The surface covered by this nanobody combines strands and helices of a DUF4258 domain-containing protein from Paracoccus. It offers backbone groups for hydrogen bonding and a mixture of hydrophobic, polar and charged side chains.

Target sequence: MKIVFDQDRPIVDAAEIAALLELDVSGFQDLMHSGKIRSIVERGEGEDEGKVRLTFQSPQWRVRLTCAPDGEVLTVTRAACSFP

Starting nanobody: QVQLVETGGGLVQPGGSLRLSCAASGFDIGDANMGWARQVPGKGLEWVSYINEEYLTIYQDSVKGRFTISRDNAKSTVYLQMNSLKPEDTAVYYCATLGRGGDDDGGGGSWGQGTQVTVSS

The predicted pose of the binder on its target:
Amino acid sequence: MKIVFDQDRPIVDAAEIAALLELDVSGFQDLMHSGKIRSIVERGEGEDEGKVRLTFQSPQWRVRLTCAPDGEVLTVTRAACSFP
Amino acid sequence: QVQLVETGGGLVQPGGSLRLSCAASGFDIGDANMGWARQVPGKGLEWVSYINEEYLTIYQDSVKGRFTISRDNAKSTVYLQMNSLKPEDTAVYYCATLGRGGDDDGGGGSWGQGTQVTVSS
Repeated sequence: MKIVFDQDRPIVDAAEIAALLELDVSGFQDLMHSGKIRSIVERGEGEDEGKVRLTFQSPQWRVRLTCAPDGEVLTVTRAACSFP
Repeated sequence: QVQLVETGGGLVQPGGSLRLSCAASGFDIGDANMGWARQVPGKGLEWVSYINEEYLTIYQDSVKGRFTISRDNAKSTVYLQMNSLKPEDTAVYYCATLGRGGDDDGGGGSWGQGTQVTVSS
């Protein structure tokens, strides 16, 4: 998996992120519309200069992707977010 | 009062380009997640693109590579550059603020009036 950057802006494919969150595209759209998808961009400093970490959080999952400067995804982690 | 006003729609030929603008007032868009959705005749409302406050962008598969969302927070404006337009892109396009989780109306969950885009020969 590779993340595209346009002038340092990360661009992601909705279908790929939906799959990581265990959503079909329709479910992903519904959560986006209701404001229940949180996305965060973190940029590395010092020894991690040029790396970018993307976080996507739904009611069920939090997914984090760590990306190299060329957009190569180095790690993907997923943790459950839901509580009763 | 939160207000979103879309402009830039019109009639274009297939393969043409349009740039939509969304002028926001009544809140600081720098703190908001923004997006574009469209209503295609005979179909439900679908989102097109999303941009967060840190400039991460997400696109619907059918527009990826053809449309570009951007924001100019100093001008309180969000843009949608639409290239390589197709007849199936014909719709009313709406600018929206998407909630920041728990925000009542400080910029979350609001829609504009829409701007018509028609792609036809």

Residues are numbered sequentially along each chain, without an antibody numbering scheme. At the start, the binder's CDR2 loop lies along target R9 to A14 and also reaches target F28, M32, S39, V41, L54 and F56. From the binder's framework, W47 and W111 rest against target H33, and K64 forms a salt bridge with target D13. All structures and outcomes here are predictions from a structural model, and none has been verified by measurement.

If the binder carried Y50R and T57L, would its predicted binding get stronger?

Result: No, it is predicted to weaken. In the starting design, our first template, binder Y50 lies against target M32, and binder T57 makes backbone hydrogen bonds with target P10 and V12. The variant cannot be placed reliably on the target. Arginine's charge may suit the methionine poorly, but either substitution could be responsible.

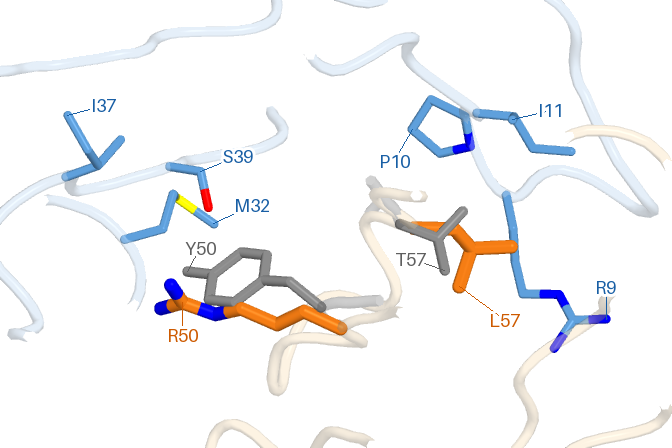
Binder Y50R and T57L near target P10, I11 and M32, with old side chains gray, new ones orange and target residues blue. Throughout, dashed lines are the polar contacts of just the one model drawn; a bond that most other predictions lack is treated as absent in the text.

Would you keep the variant with Y50P and Y55H, or drop it?

Result: Drop it; predicted binding suffers. The two binder tyrosines normally meet target M32 and R9, respectively, and no dependable binding position emerges without them. Proline removes an aromatic ring and constrains the backbone, a plausible cost, although histidine may contribute.

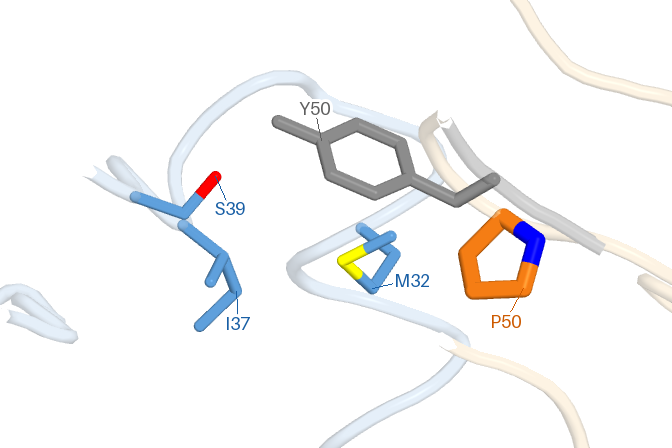
Binder Y50P, overlaid on the template's pose, near target M32, I37 and S39.

Does combining Y55H with L56D favour or disfavour binding?

Result: It strongly disfavours predicted binding. Binder Y55 touches target R9, while binder L56 nestles among target P10, V41, L54 and F56. The variant's placement is uncertain. Burying a charged aspartate in that hydrophobic patch is the likelier problem, since it would shed water with no opposite charge to compensate.

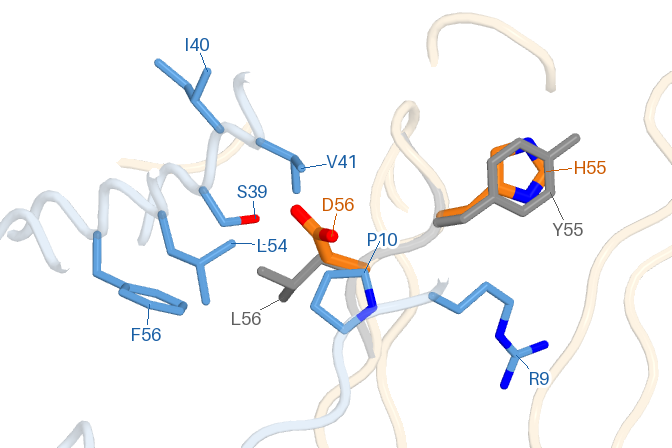
Binder Y55H and L56D, overlaid on the template's pose, near target R9, P10, V41, L54 and F56.

Is E54Q a neutral change as far as binding goes?

Result: No, it is predicted to be beneficial, and it joins the template. At this CDR2 position, glutamate and glutamine both touch target V41 and hydrogen-bond to its backbone. The unchanged contacts do not explain the gain, though a neutral amide may be easier to bury beside valine.

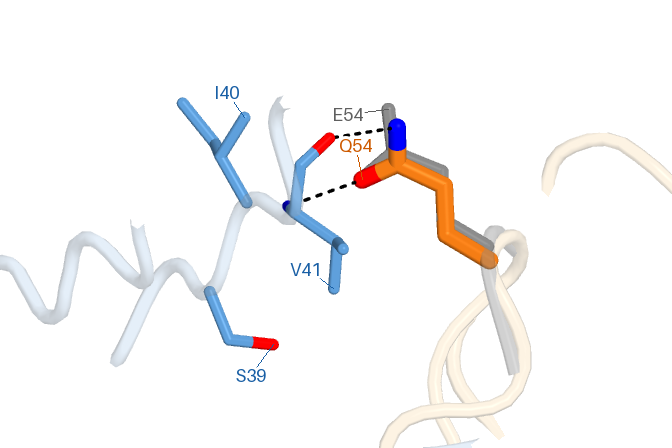
Binder E54Q beside target S39, I40 and V41.

Do Y55W and L56S together weaken binding?

Result: Yes, predicted binding weakens greatly. The model finds no convincing arrangement, so whether tryptophan could inherit binder Y55's contact with target R9 is unknown. Serine is probably too small and polar for the hydrophobic patch that binder L56 fills, though its effect is not isolated.

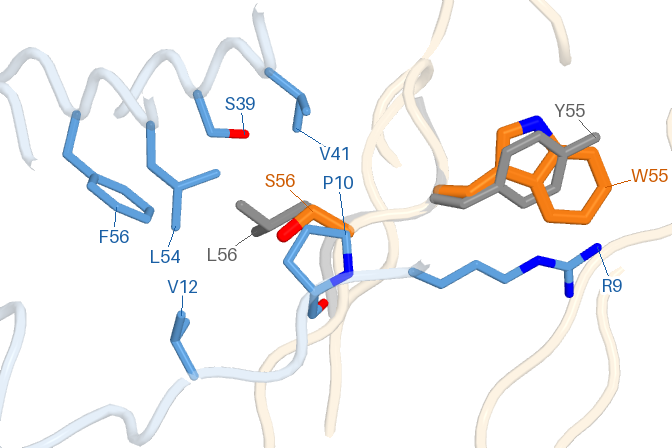
Binder Y55W and L56S, overlaid on the template's pose, near target R9, P10, V41 and F56.

Would Y59I with L98M be a step backward for this binder?

Result: No, a predicted step forward, and both enter the template. Like tyrosine, binder I59 touches target I11 and pairs its backbone with target V12 and A14. In CDR3, binder M98 settles against target H33, which leucine only grazed.

Nearby, binder T57 gains contact with target I11 but loses a hydrogen bond to target P10. Binder I58 reaches target F56, and binder G99 forms a backbone hydrogen bond with target H33. The fit seems closer in both loops, but neither substitution can be credited alone.

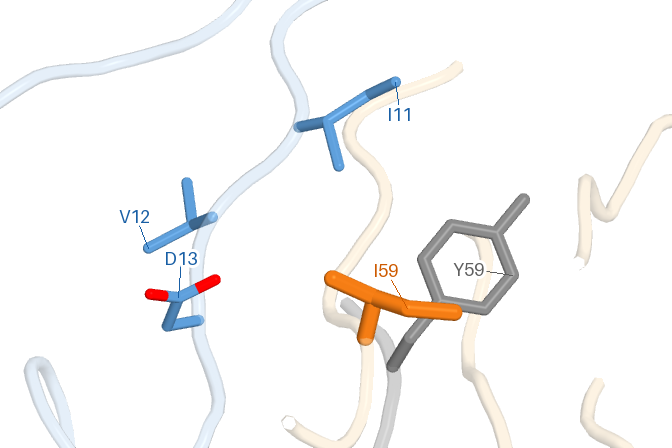
Binder Y59I beside target I11, V12 and D13.

If the binder carried Y50W and T97N, would its predicted binding get stronger?

Result: No, it is expected to stay about the same, so the template stands. Binder W50 meets target Q29 and M32 as tyrosine does, suggesting that either ring serves. Binder N97 loses threonine's faint contact with target H33. The backbone bond from binder G99 to target H33 gives way to one from binder G102 to target G35.

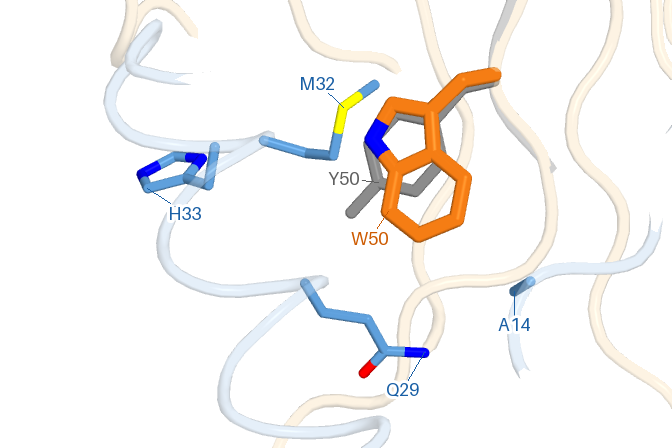
Binder Y50W near target A14, Q29, M32 and H33.

Would you keep or drop the variant with T97I and G108P?

Result: Either way; predicted binding hardly shifts, and the template is retained. Binder T97 and G108, both in CDR3, only brush the target helix around H33. Their replacements make no lasting contact, so those light touches appear dispensable.

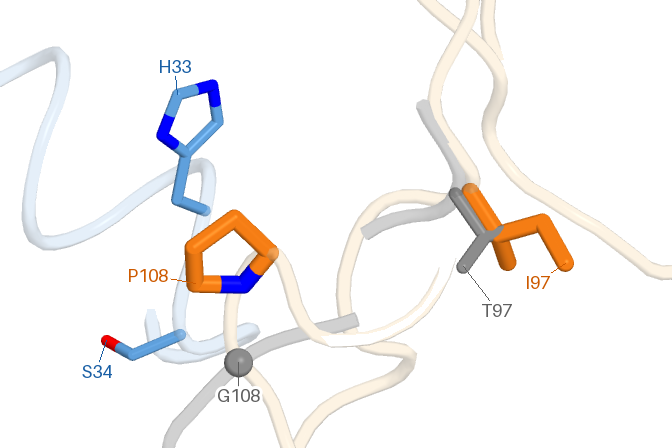
Binder T97I and G108P near target H33 and S34.

Does pairing G99I with G101I favour or disfavour binding?

Result: It disfavours predicted binding by a wide margin. Binder G99 bonds to the backbone of target H33, and binder G101 skims target S34, G35 and K36. The variant has no trustworthy placement. Branched side chains may crowd this surface or prevent a loop shape that glycine allows, at either position.

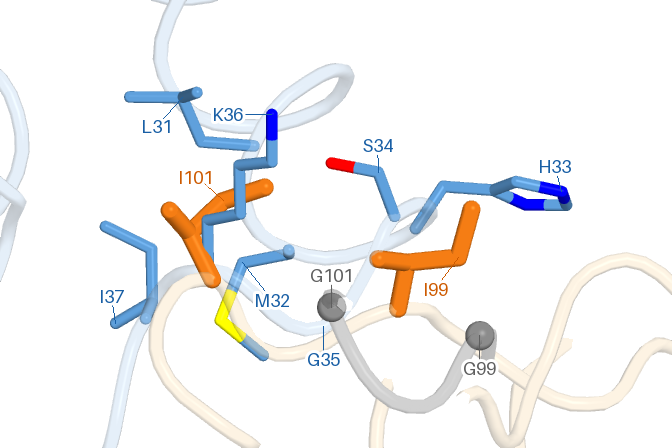
Binder G99I and G101I, overlaid on the template's pose, near target H33 to K36.

Is G107E with G108D a neutral change for binding?

Result: Yes, it is predicted to be neutral, and is not carried forward. Before and after, these CDR3 positions make only glancing contact around target S34. The new charges probably remain in water, where they cost and contribute little.

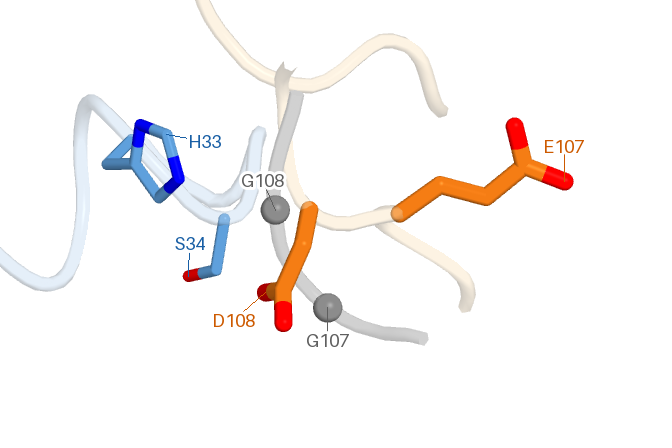
Binder G107E and G108D near target H33 and S34.

Do I59Y and G101E weaken binding?

Result: Yes, modelled binding falls sharply. The restored binder Y59 keeps the same target partners, but binder T57 and I58 lose their contacts with target I11 and F56, while T57 regains its bond to target P10. Binder E101 loses glycine's light touch around target G35. Undoing the closer CDR2 packing may matter, as may replacing that glycine.

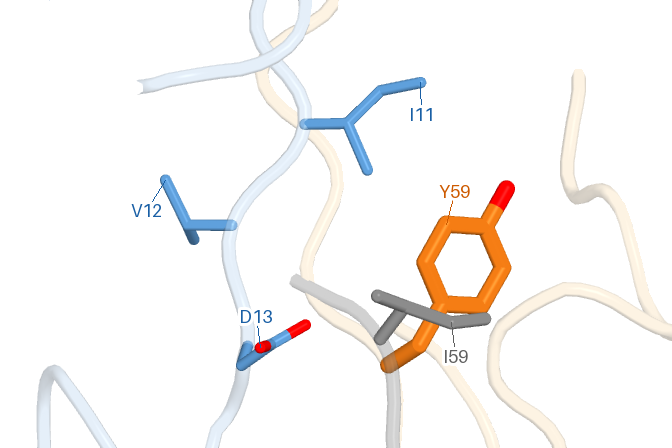
Binder I59Y beside target I11, V12 and D13.

Would Y55R with G108N be a step backward?

Result: No, the prediction is more like standing still, and the template stays. Binder R55 still lies against target R9, despite bringing two positive charges together. Arginines can stack their flat ends, which may offset the repulsion. Binder N108 grazes target H33 and S34, as glycine does.

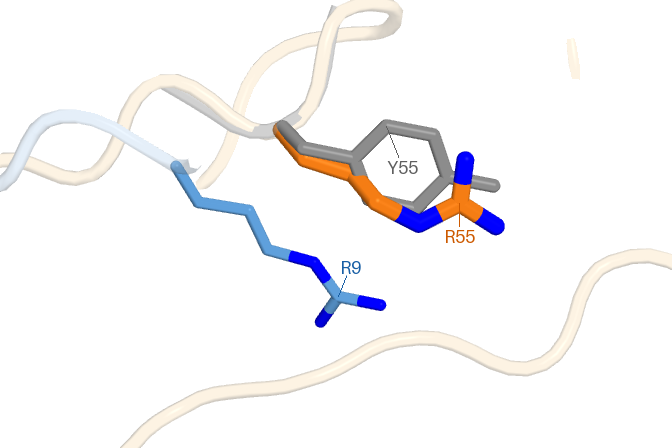
Binder Y55R beside target R9.

If the binder carried Q54L and I59M, would its predicted binding get stronger?

Result: No, it is expected to become much weaker. Leucine at binder position 54 still touches target V41, but its side chain cannot hydrogen-bond, and the bond to that backbone disappears. Binder M59 preserves backbone pairing with target V12 and A14 but loses contact with target I11. Either loss could contribute.

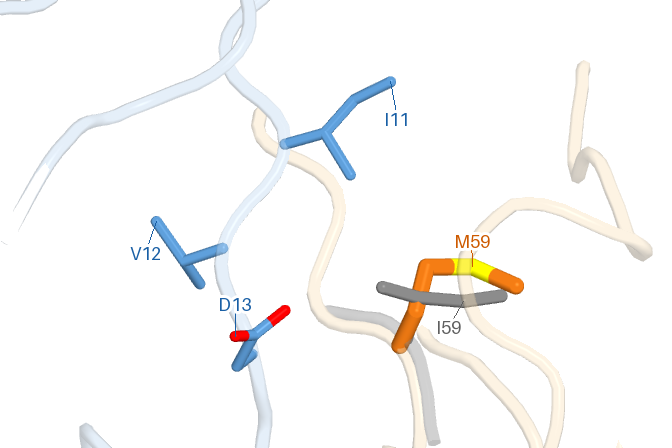
Binder I59M beside target I11, V12 and D13.

Would you keep the variant with L56F and R100P, or drop it?

Result: Drop it; predicted binding suffers badly, and no reliable complex emerges. Phenylalanine is hydrophobic but may be too bulky for binder L56's place among target P10, V41, L54 and F56. Binder R100 scarcely reaches target S34 and G35, yet proline there could distort CDR3, so the cause remains open.

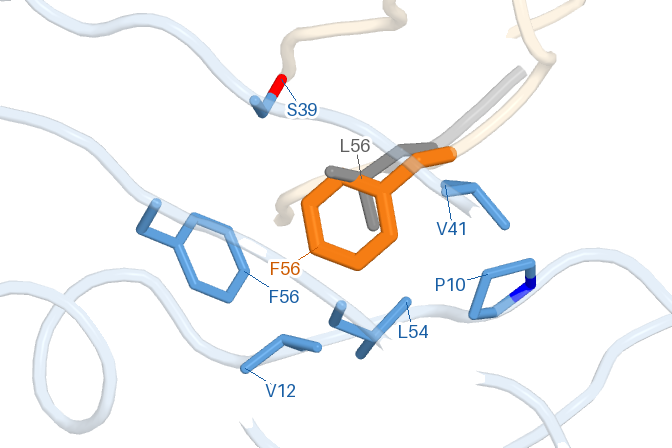
Binder L56F among target P10, V41, L54 and F56.

Does Y55F with G99K favour or disfavour binding?

Result: It is predicted to do neither, leaving the template unchanged. Binder F55 keeps the contact with target R9, so tyrosine's hydroxyl seems unnecessary. Binder K99 loses the backbone bond to target H33 without evident cost. This hints that the earlier double-isoleucine setback comes from branching at binder position 99 or from replacing G101.

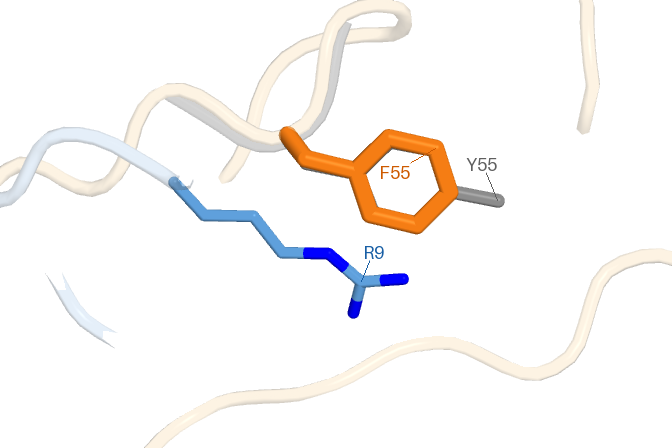
Binder Y55F beside target R9.

Is A32Y with T57I neutral as far as binding goes?

Result: No, the pair is predicted to be beneficial and becomes part of the template. Binder I57 retains threonine's backbone bonds to target P10 and V12 and its contact with target I11. Binder position 32, in CDR1, has no persistent target contact before or after.

The differences appear elsewhere: binder L45 meets target H33, binder Y50 rests on target S39, and binder G109 replaces G99 as the backbone partner of target H33. The benefit may therefore be indirect, through how the nanobody sits.

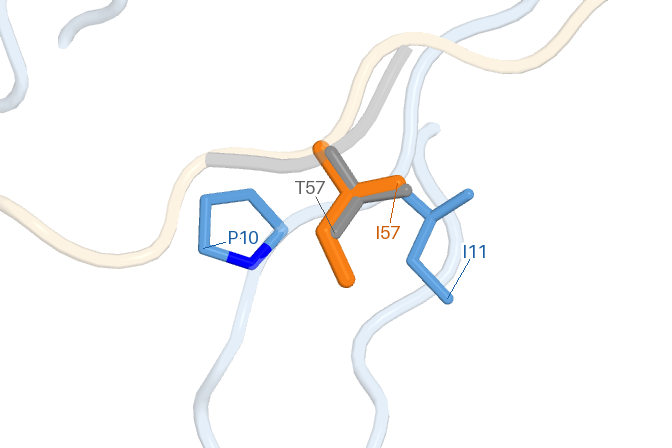
Binder T57I beside target P10 and I11.

Do Y50M and N52K weaken binding?

Result: Yes, predicted binding drops steeply. In the template, binder Y50 lies against target M32 and S39, and both it and binder N52 hydrogen-bond to that serine. The variant cannot be positioned with confidence. Methionine lacks the ring and hydroxyl, and lysine is longer than asparagine and charged, so either may disrupt this arrangement.

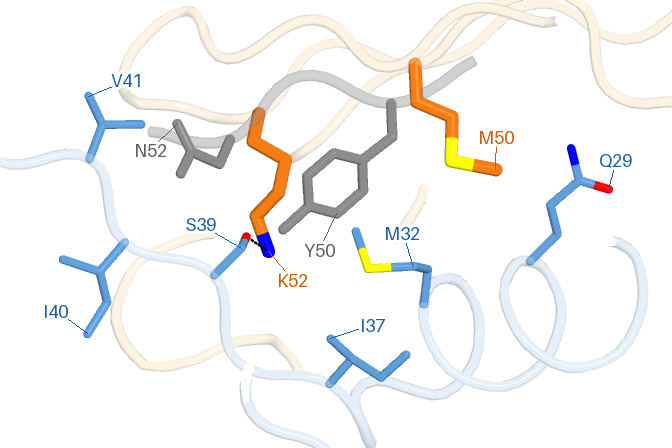
Binder Y50M and N52K near target M32, I37, S39 and V41.

Would I58G be a step backward for this binder?

Result: Yes, predicted binding worsens greatly, this time from a single substitution. Binder I58 sits against target A14 and F56, and without it the model settles on no clear placement. Glycine probably leaves a hydrophobic gap and loosens the stretch of CDR2 that pairs with the target's backbone.

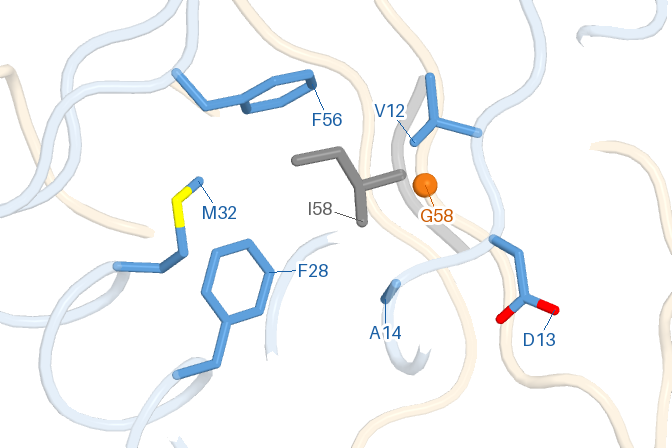
Binder I58G near target V12, A14, F28 and F56.

If the binder carried I57T, would its predicted binding get stronger?

Result: No, it is expected to stay about the same, and the template keeps I57. Threonine preserves the backbone bonds to target P10 and V12 but loses contact with target I11. Since this reversal costs little, A32Y probably accounts for the earlier gain, although no direct contact explains it.

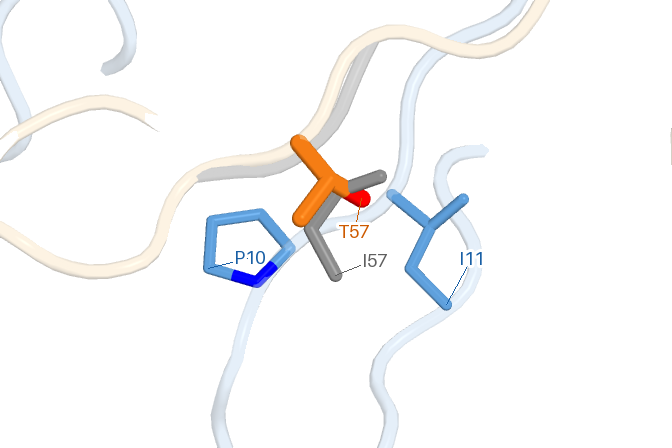
Binder I57T beside target P10 and I11.

The best design overall carries A32Y, E54Q, T57I, Y59I and L98M. It is predicted to bind far better than the starting nanobody, with moderate confidence in the modelled interface.

Final nanobody: QVQLVETGGGLVQPGGSLRLSCAASGFDIGDYNMGWARQVPGKGLEWVSYINEQYLIIIQDSVKGRFTISRDNAKSTVYLQMNSLKPEDTAVYYCATMGRGGDDDGGGGSWGQGTQVTVSS

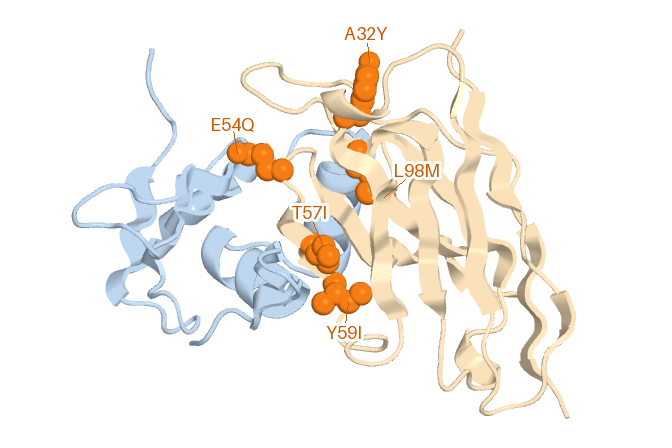
The final complex, with the target pale blue, the binder pale orange and side chains that differ from the start as orange spheres.

The predictions favour a binder anchored by CDR2, with positions 57 and 59 pairing their backbones with target P10, V12 and A14. Binder L56 and I58 supply medium-sized hydrophobic side chains for the patch around target F56. Avoid glycine at binder position 58; variants with charged, small polar or aromatic replacements at 56 also fare badly, though each has a second substitution. Binder position 57 accepts threonine or isoleucine, and paired changes point to isoleucine at 59.

Beside this core, the predictions favour neutral hydrogen-bonding groups: binder N52 for target S39, and binder Q54 for the backbone of target V41. Binder position 50 appears to need an aromatic ring against target M32, whereas position 55 tolerates tyrosine, phenylalanine or arginine against target R9.

The target helix around H33 is covered by binder L45, W47, M98 and W111, all large and hydrophobic, and binder Y32 seems to help indirectly. Binder positions 97, 107 and 108 tolerate change with little predicted reward. Elsewhere in CDR3, the predictions favour keeping G101 and avoiding isoleucine at 99 or proline at 100, although none of these effects is isolated.